User: The target is a bacterial nucleic acid-binding protein.

Target sequence: MRIEHVVVNASPLICLFASGLSDLLPALFTEIIVPDSVCKEITDKGKIDAASRTLFSNKRIKQINNVIIHPTVASWDLGRGESAVLSYALQNPKFWAVVDDREARRCAISLGCYYTGTVGIILLAKRRGVISSVRESLEKLQNAGLWLSDSFIENVCRKANEG

Starting minibinder: SEEKEIEALALAGMLALADANGLPTGEKNSDEKVKEAERLIKDFARVLKEKGGKMAEKVLEEIKEKLKDNFEQMVVYDMLEKAVKQ

The two are predicted to dock like this:
């Protein structure tokens, strides 16, 4: 199975940009959607930082307006970006939601939405030969401030046939 | 149903285990996160022991099939499975 379409929340975008791994998105996916509420979160937090500039200049990342929030997603009382991401994925089932918050993931599971996160993107990149080392990519995430347990890192590397 | 209970406990355990290990937020674990993961793993292990056999195997295989393309979640599933065997 090939994941080709993603709708991405702010936190995974910020993580990928901060770690220098944002080029994985266009390398992996044919369609990358970012709702305008997510774009606003990124610009509000960084005002005009590297992530904001890169997001707006990347032709492969499509910003969309006016995502209709599905009533069931609204009942979860998530953030505005997460609500838009999950509503889009629910209404467009070929799309995978890229989300990081535990409640957003619980919502995705409850509604039957496909979802993944930043580490999932790294694993997919290794599986498709876009990167040669999962461990190197995980180190970039850690250097950008993302904590992962030693146990989890070893299990991820094992699953990727690196250890 | 019993199948739904097993599925719900497995998914809850996976979410708590992922959280305790930094997924996807990258936040360092806390005692609360670790204790919740341990509690849910114990609950899942208890239900598997009580409801074991072919029904439990069927539910777990269905979960694996749903997750097979989500490599991140398959790592977490493998960690859960290992933890309940202890």
């Amino acid at each position: 199975m090939r994941i080709e379409h993603v709708v991405v929340n702010a936190s995974p975008l910020i993580c990928l940009f901060a770690s220098g791994l944002s080029d994985l998105l266009p390398a992996l996916f044919t369609e990358i959607i970012v709702p305008d509420s997510v774009c606003k979160e990124i610009t509000d937090k960084g005002k005009i930082d590297a992530a904001s500039r890169t997001l707006f200049s990347n032709k492969r990342i499509k910003q969309i307006n006016n995502v209709i929030i599905h009533p069931t997603v609204a009942s979860w009382d998530l953030g505005r970006g997460e609500s838009a991401v999950l509503s889009y994925a629910l209404q467009n089932p070929k799309f995978w939601a890229v989300v990081d918050d535990r409640e957003a993931r619980r919502c995705a599971i409850s509604l039957g939405c496909y979802y993944t996160g930043t580490v999932g993107i790294i694993l997919l990149a290794k599986r498709r030969g876009v990167i040669s080392s999962v461990r190197e990519s995980l180190e970039k995430l850690q250097n950008a401030g993302l904590w992962l347990s030693d146990s989890f890192i070893e299990n991820v590397c094992r699953k990727a046939n690196e250890g | 149903s019993e199948e739904k209970e097993i599925e719900a406990l497995a998914l809850a355990g996976m979410l708590a285990l992922a959280d305790a290990n930094g997924l996807p937020t990258g936040e360092k674990n806390s005692d609360e996160k670790v204790k919740e993961a341990e509690r849910l793993i114990k609950d899942f292990a208890r239900v598997l022991k009580e409801k074991g056999g072919k029904m439990a195997e069927k539910v777990l295989e269905e979960i694996k099939e749903k997750l097979k393309d989500n490599f991140e979640q398959m790592v977490v599933y493998d960690m859960l499975e290992k933890a309940v065997k202890q």

Reply: All the structures and binding outcomes here are computer predictions, with none measured by experiment.

User: With the starting design as the reference, what does L15F+N70S do?

Reply: This candidate is predicted to diminish binding sharply, so the reference stays. In the reference, binder L15 in the first helix rests against target R106 and I109, and loop residue N70 hydrogen-bonds to the backbone of target Y115. The candidate has no reliable placement on the target. Phenylalanine may be too bulky, or serine too short to make that bond, but the two effects cannot be separated.

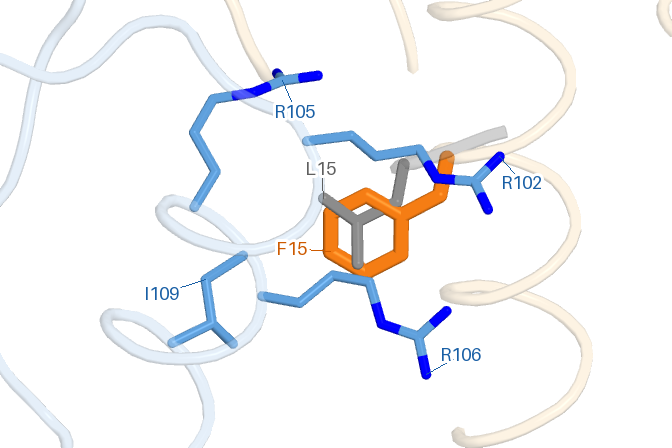
L15F is shown near target R102, R105, R106 and I109, with the old side chain gray, the new one orange and target residues blue. These views use one predicted model apiece and draw its polar contacts as dashes; a bond that most other predictions lack is treated as absent in the text.

User: What about N21L?

Reply: A large boost in binding is predicted, and this becomes the reference. Binder N21, in the first helix, hydrogen-bonds with target S149 and touches F152. Leucine gives up the S149 bonds and lies against R105 and F152, where the arginine's hydrocarbon stem and the aromatic ring probably suit a nonpolar partner.

Other contacts shift too. Binder A18 gains a backbone hydrogen bond to target R105 and binder E72 settles against G117, while the salt bridges from binder E36 to R102 and from E72 to R105 disappear.

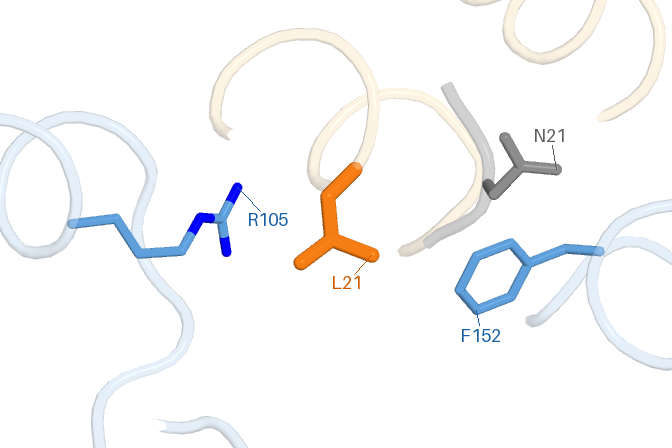
N21L is shown with target R105 and F152, the old binder overlaid on the new pose.

User: How does S30A+V75E fare?

Reply: It is predicted to diminish binding greatly and is dropped. Binder S30, in a loop, touches target W147, which alanine does not reliably do. Binder V75, in the fourth helix, fits against target N155, V156 and K159, whereas glutamate keeps only K159. Placing a charge on a partly nonpolar patch is a plausible cost, though the loop change may contribute.

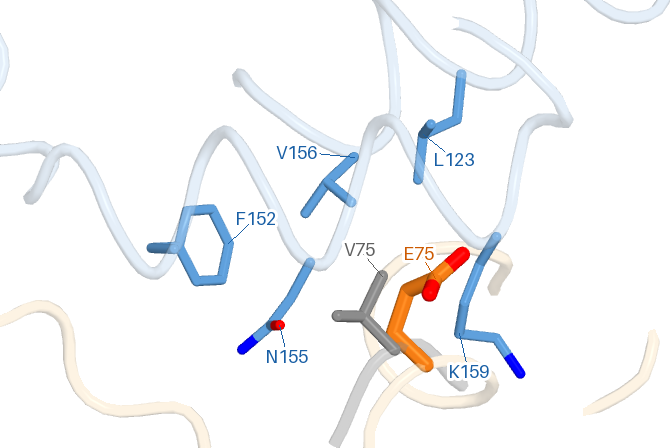
V75E is shown among target L123, F152, N155, V156 and K159.

User: And E72V?

Reply: The prediction is that binding diminishes steeply, so E72 stays. This binder glutamate, in the fourth helix, hydrogen-bonds to the backbone of target G117, V119 and G120, despite the like charge of target D100 nearby. Backbone NH groups at the start of a helix are good partners for a carboxylate. Valine's side chain cannot accept hydrogen bonds, which likely explains why no dependable complex emerges.

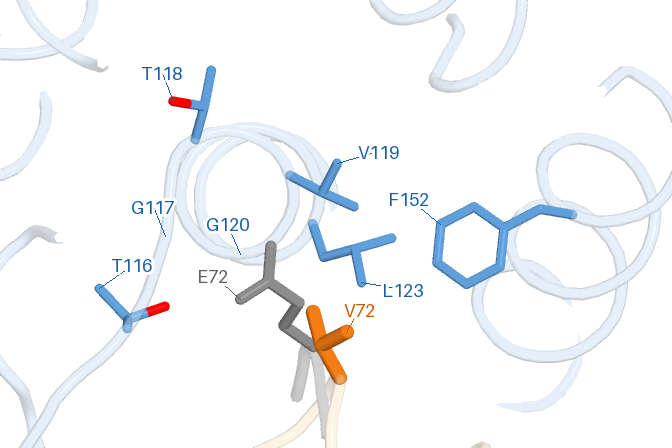
E72V is shown beside target T116, G117, T118, V119, G120, L123 and F152.

User: What happens with A18M+E72K?

Reply: Together they are predicted to diminish binding heavily, and neither is kept. In the reference, binder A18 bonds through its backbone to target R105, and E72 engages the G117 to G120 stretch. The candidate's position is too uncertain to read contacts from. Lysine might seem a match for target D100, but it cannot accept the backbone's hydrogen bonds. Methionine's added bulk could also matter.

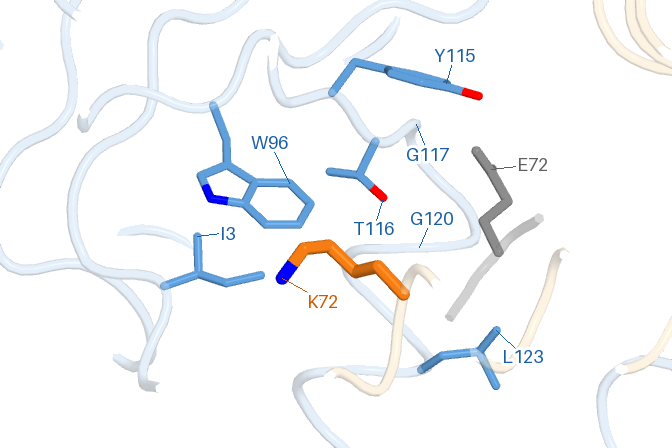
E72K is overlaid on the earlier design's pose, with target residues including Y115, T116, G117 and G120.

User: What does E27I do?

Reply: It is predicted to diminish binding severely and is set aside. Binder E27 sits in a loop and only grazes target W147, yet with isoleucine the binder finds no convincing position. So faint a contact does not explain the loss.

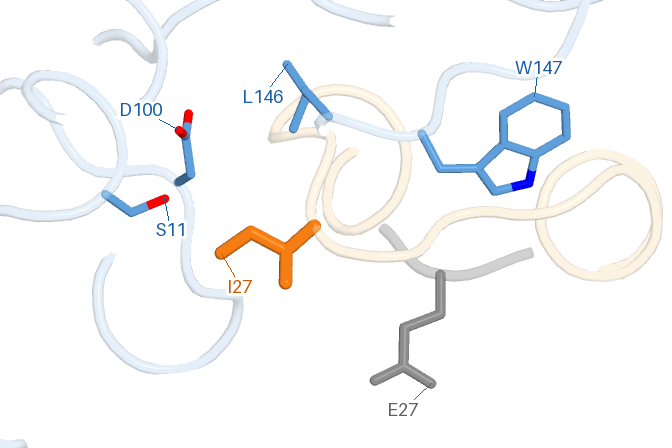
E27I is overlaid on the earlier design's pose, near target S11, D100, L146 and W147.

User: How about N29G+S30A?

Reply: This pair is predicted to diminish binding, and the reference stands. Binder loop position 29 has no lasting contact as either residue, while S30A again loses target W147. Farther off, binder E72 regains its salt bridge with target R105 but loses its hydrogen bond to G120 and its fit against G117, and the bond from A18 to R105 goes. An altered loop may shift how the binder sits, though neither change can be singled out.

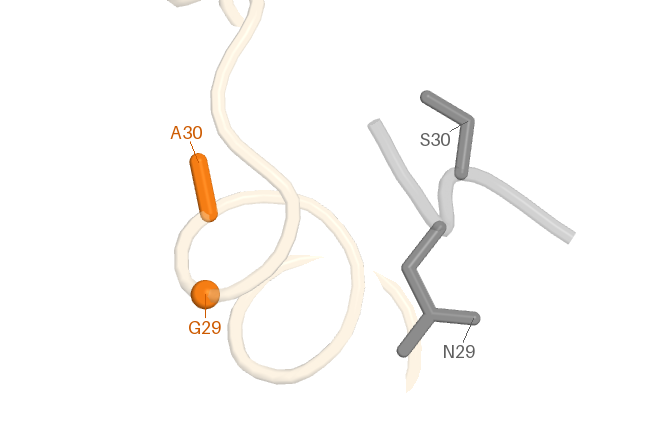
N29G+S30A is shown with the old binder overlaid on the new pose and no target residue near enough to draw.

User: What is the effect of E72D?

Reply: Binding is predicted to diminish greatly, so glutamate is retained. Binder D72 forms a salt bridge with target R105 and still bonds to the G117 backbone, but the hydrogen bonds to V119 and G120 are gone, as is the one from binder A18 to R105. Aspartate has the same charge and is one carbon shorter, which suggests that this site requires reach as well as a carboxylate.

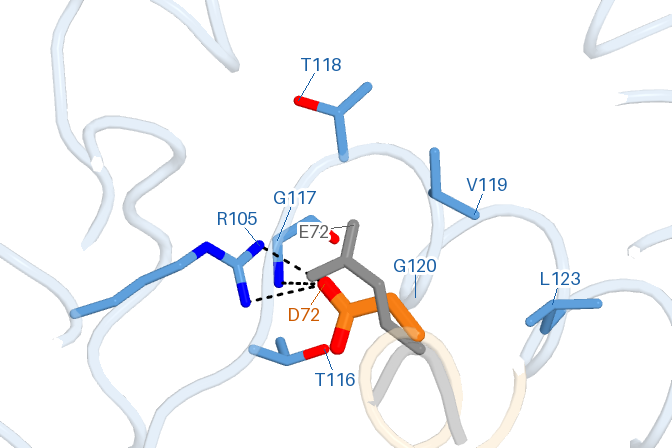
E72D is shown with target R105, T116, G117, T118, V119, G120 and L123.

User: And E72D+Q73M?

Reply: Here the predictions show strongly diminished binding, and the pair is discarded. The reference has binder E72 bonded to the target backbone and its neighbor Q73 against target Y115, while the candidate has no trustworthy arrangement. E72D alone is already costly, so all that can be said of methionine is that it does not compensate.

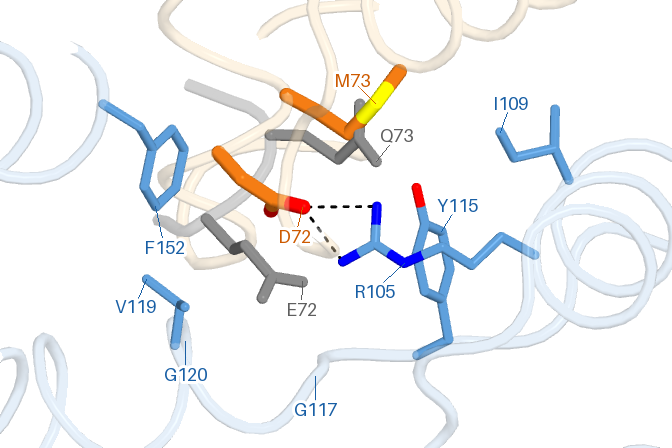
E72D+Q73M is shown near target R105, I109, Y115, G117, V119, G120 and F152.

User: What comes of L15I+P24Y?

Reply: It is predicted to boost binding substantially, and both changes enter the reference. Binder I15 touches target R106 and I109, as leucine does. At position 24 in the same helix, tyrosine keeps proline's contact with target F152 and adds a backbone-to-backbone hydrogen bond with S149. Proline lacks a backbone NH, so replacing it may allow that bond, although neither change is tested alone.

Elsewhere, binder M79 gains contact with target N155, A18 trades its hydrogen bond to R105 for a close fit against it, and D19 no longer leans on R102.

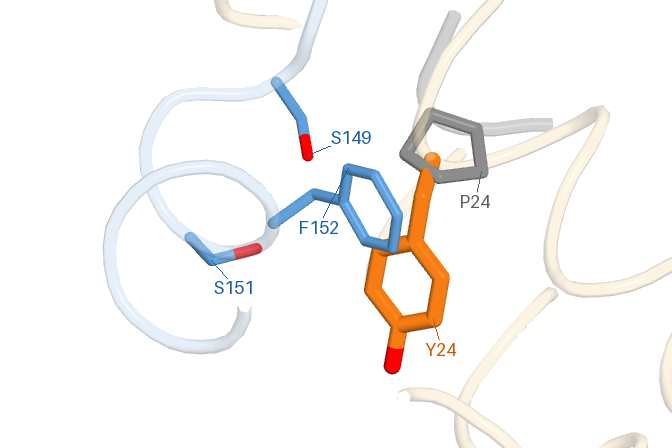
P24Y is shown beside target S149, S151 and F152.

User: What about G22D+L67F?

Reply: The pair is predicted to boost binding and is carried forward as the reference. Binder G22, in the first helix, only brushes target R105, whereas aspartate lies against R102, in a basic region that should welcome an acid. Binder L67, in the third helix, scarcely reaches target Y115, but the larger phenylalanine meets both Y115 and I109, probably covering more nonpolar surface. Binder E72 also recovers its salt bridge with R105, while D19 loses its bridge with R102. Either change could account for the gain.

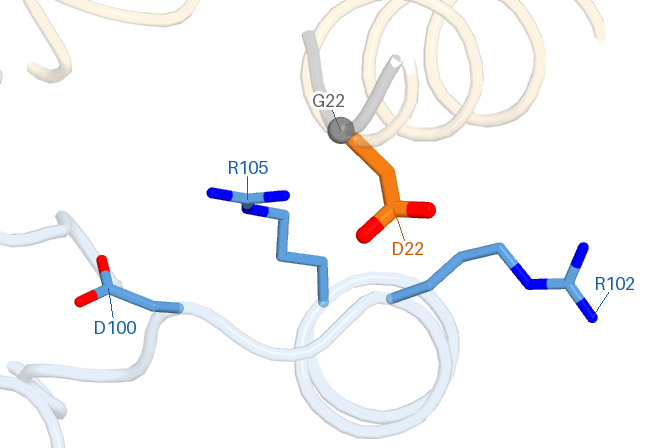
G22D is shown near target D100, R102 and R105.

User: How does D19L+N70I turn out?

Reply: Predicted binding diminishes sharply, leaving the reference as it is. Binder D19 now touches target R102 and forms a salt bridge with R106, while N70 bonds to the Y115 backbone and touches T116. Nonpolar side chains can supply neither the bridge nor the bond, so either loss might explain why the candidate has no well-defined binding position.

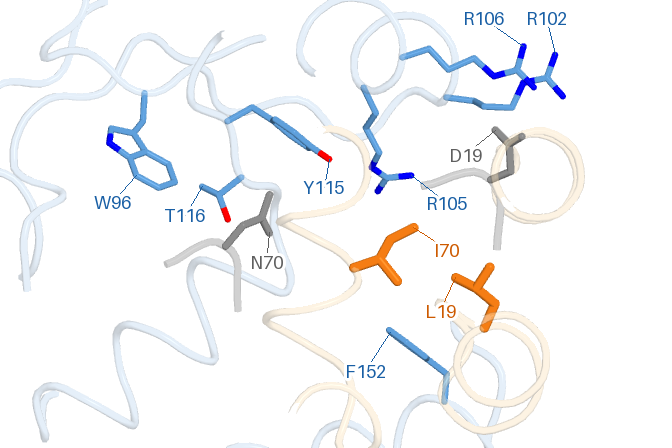
D19L+N70I is overlaid on the earlier design's pose, with target residues including R102, R106, Y115 and T116.

User: And A18W+V34N?

Reply: These are predicted to diminish binding by a wide margin and are not adopted. Binder A18 sits against target R105, and V34, in the second helix, lightly skims S149 and S151. No credible complex is found for the candidate. Tryptophan may crowd a space that fits alanine, or asparagine, a poor helix former, may unsettle the binder.

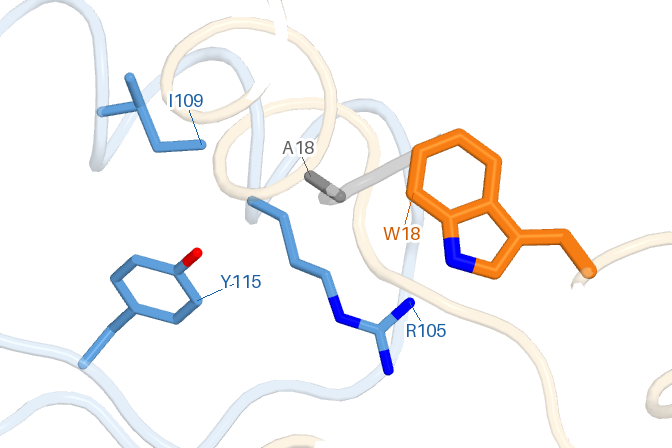
A18W is overlaid on the earlier design's pose, beside target R105, I109 and Y115.

User: What does I15V do?

Reply: It leaves predicted binding about the same, and the reference keeps isoleucine. Valine at binder position 15 is one carbon smaller and loses target R106 while holding on to I109. That suggests the nonpolar contact with I109 is enough here.

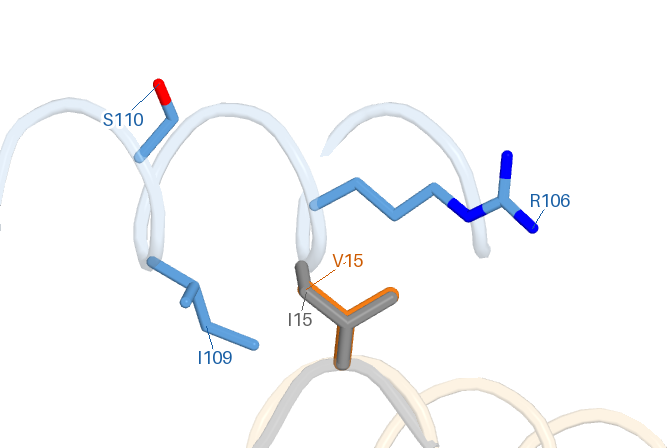
I15V is shown with target R106, I109 and S110.

User: How about L21K+M79N?

Reply: Diminished binding is the prediction, so neither change stays. Binder K21 still lies against target R105 and F152, but brings a positive charge close to the arginine, which is probably unfavorable. In the fourth helix, N79 hardly reaches target N155, which methionine rests against. Binder Q73 gains a hydrogen bond to R105, and A18 loses its contact there. Both changes could contribute.

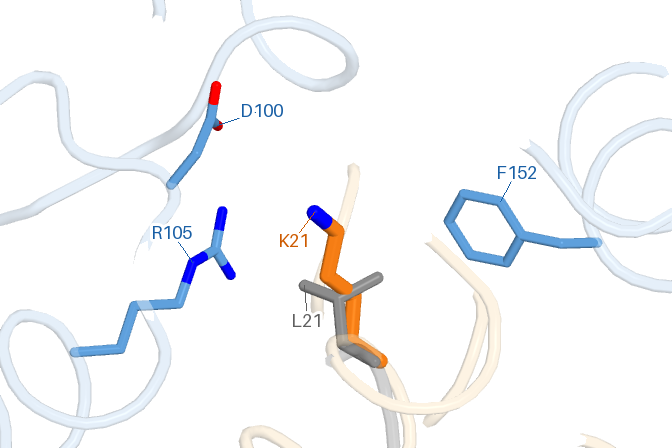
L21K is shown near target D100, R105 and F152.

User: And M79R?

Reply: Predicted binding is essentially unchanged, and methionine stays. Binder R79 makes only a glancing contact with target N155, so that contact appears dispensable. This hints that lysine at 21 is the costlier half of L21K+M79N, though it does not isolate it.

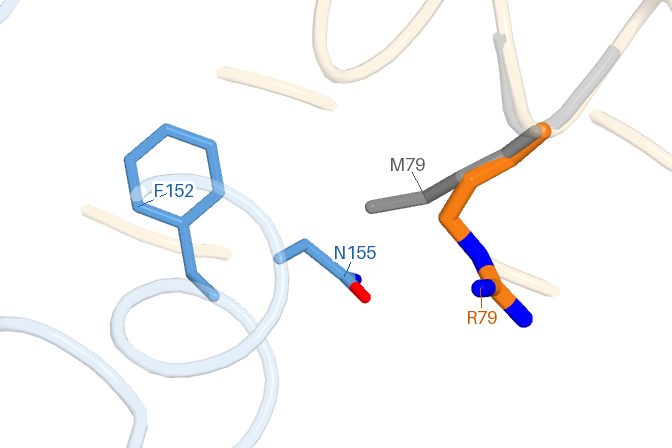
M79R is shown beside target F152 and N155.

User: Which design is best overall?

Reply: It is the one carrying L15I+N21L+G22D+P24Y+L67F, which is predicted to boost binding greatly over the start and has a confidently modelled interface.

Final sequence: SEEKEIEALALAGMIALADALDLYTGEKNSDEKVKEAERLIKDFARVLKEKGGKMAEKVLEEIKEKFKDNFEQMVVYDMLEKAVKQ

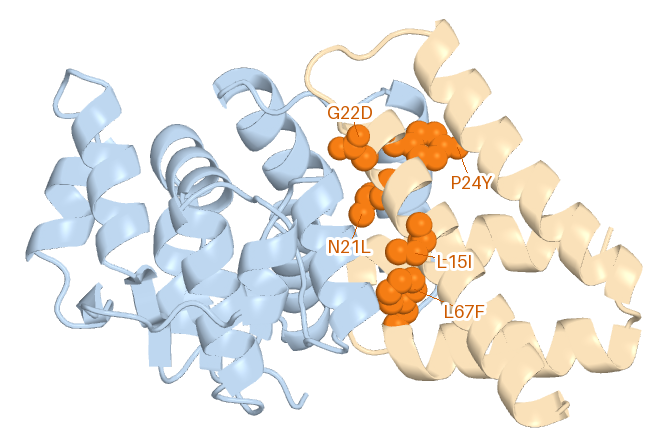
The final complex is shown with the target pale blue, the binder pale orange and the side chains that differ from the start as orange spheres.

User: What does this target want from a binder?

Reply: The predictions favor a glutamate at binder position 72, long enough to bond to the backbone of target G117, V119 and G120. They also favor leucine at 21, against target R105 and F152. These two preferences rest on single changes.

Around them, the favored design covers target I109 with binder L11, M14, I15 and F67, and valine serves about equally at 15. Binder F71 meets target L123, L124 and R127, while V75 and Y24 lie against F152, with Y24 also bonding to the S149 backbone. Acidic D19 and D22 face the target's arginines, D78 pairs with K159, and N70 and Q73 hydrogen-bond to Y115. Position 79 tolerates arginine.

The predictions argue against valine or aspartate at 72 and, for unclear reasons, isoleucine at 27. Paired changes give more tentative warnings against bulky residues at 15 or 18, lysine at 21 or 72, glutamate at 75, altering the loop at 29 and 30, and replacing D19 or N70.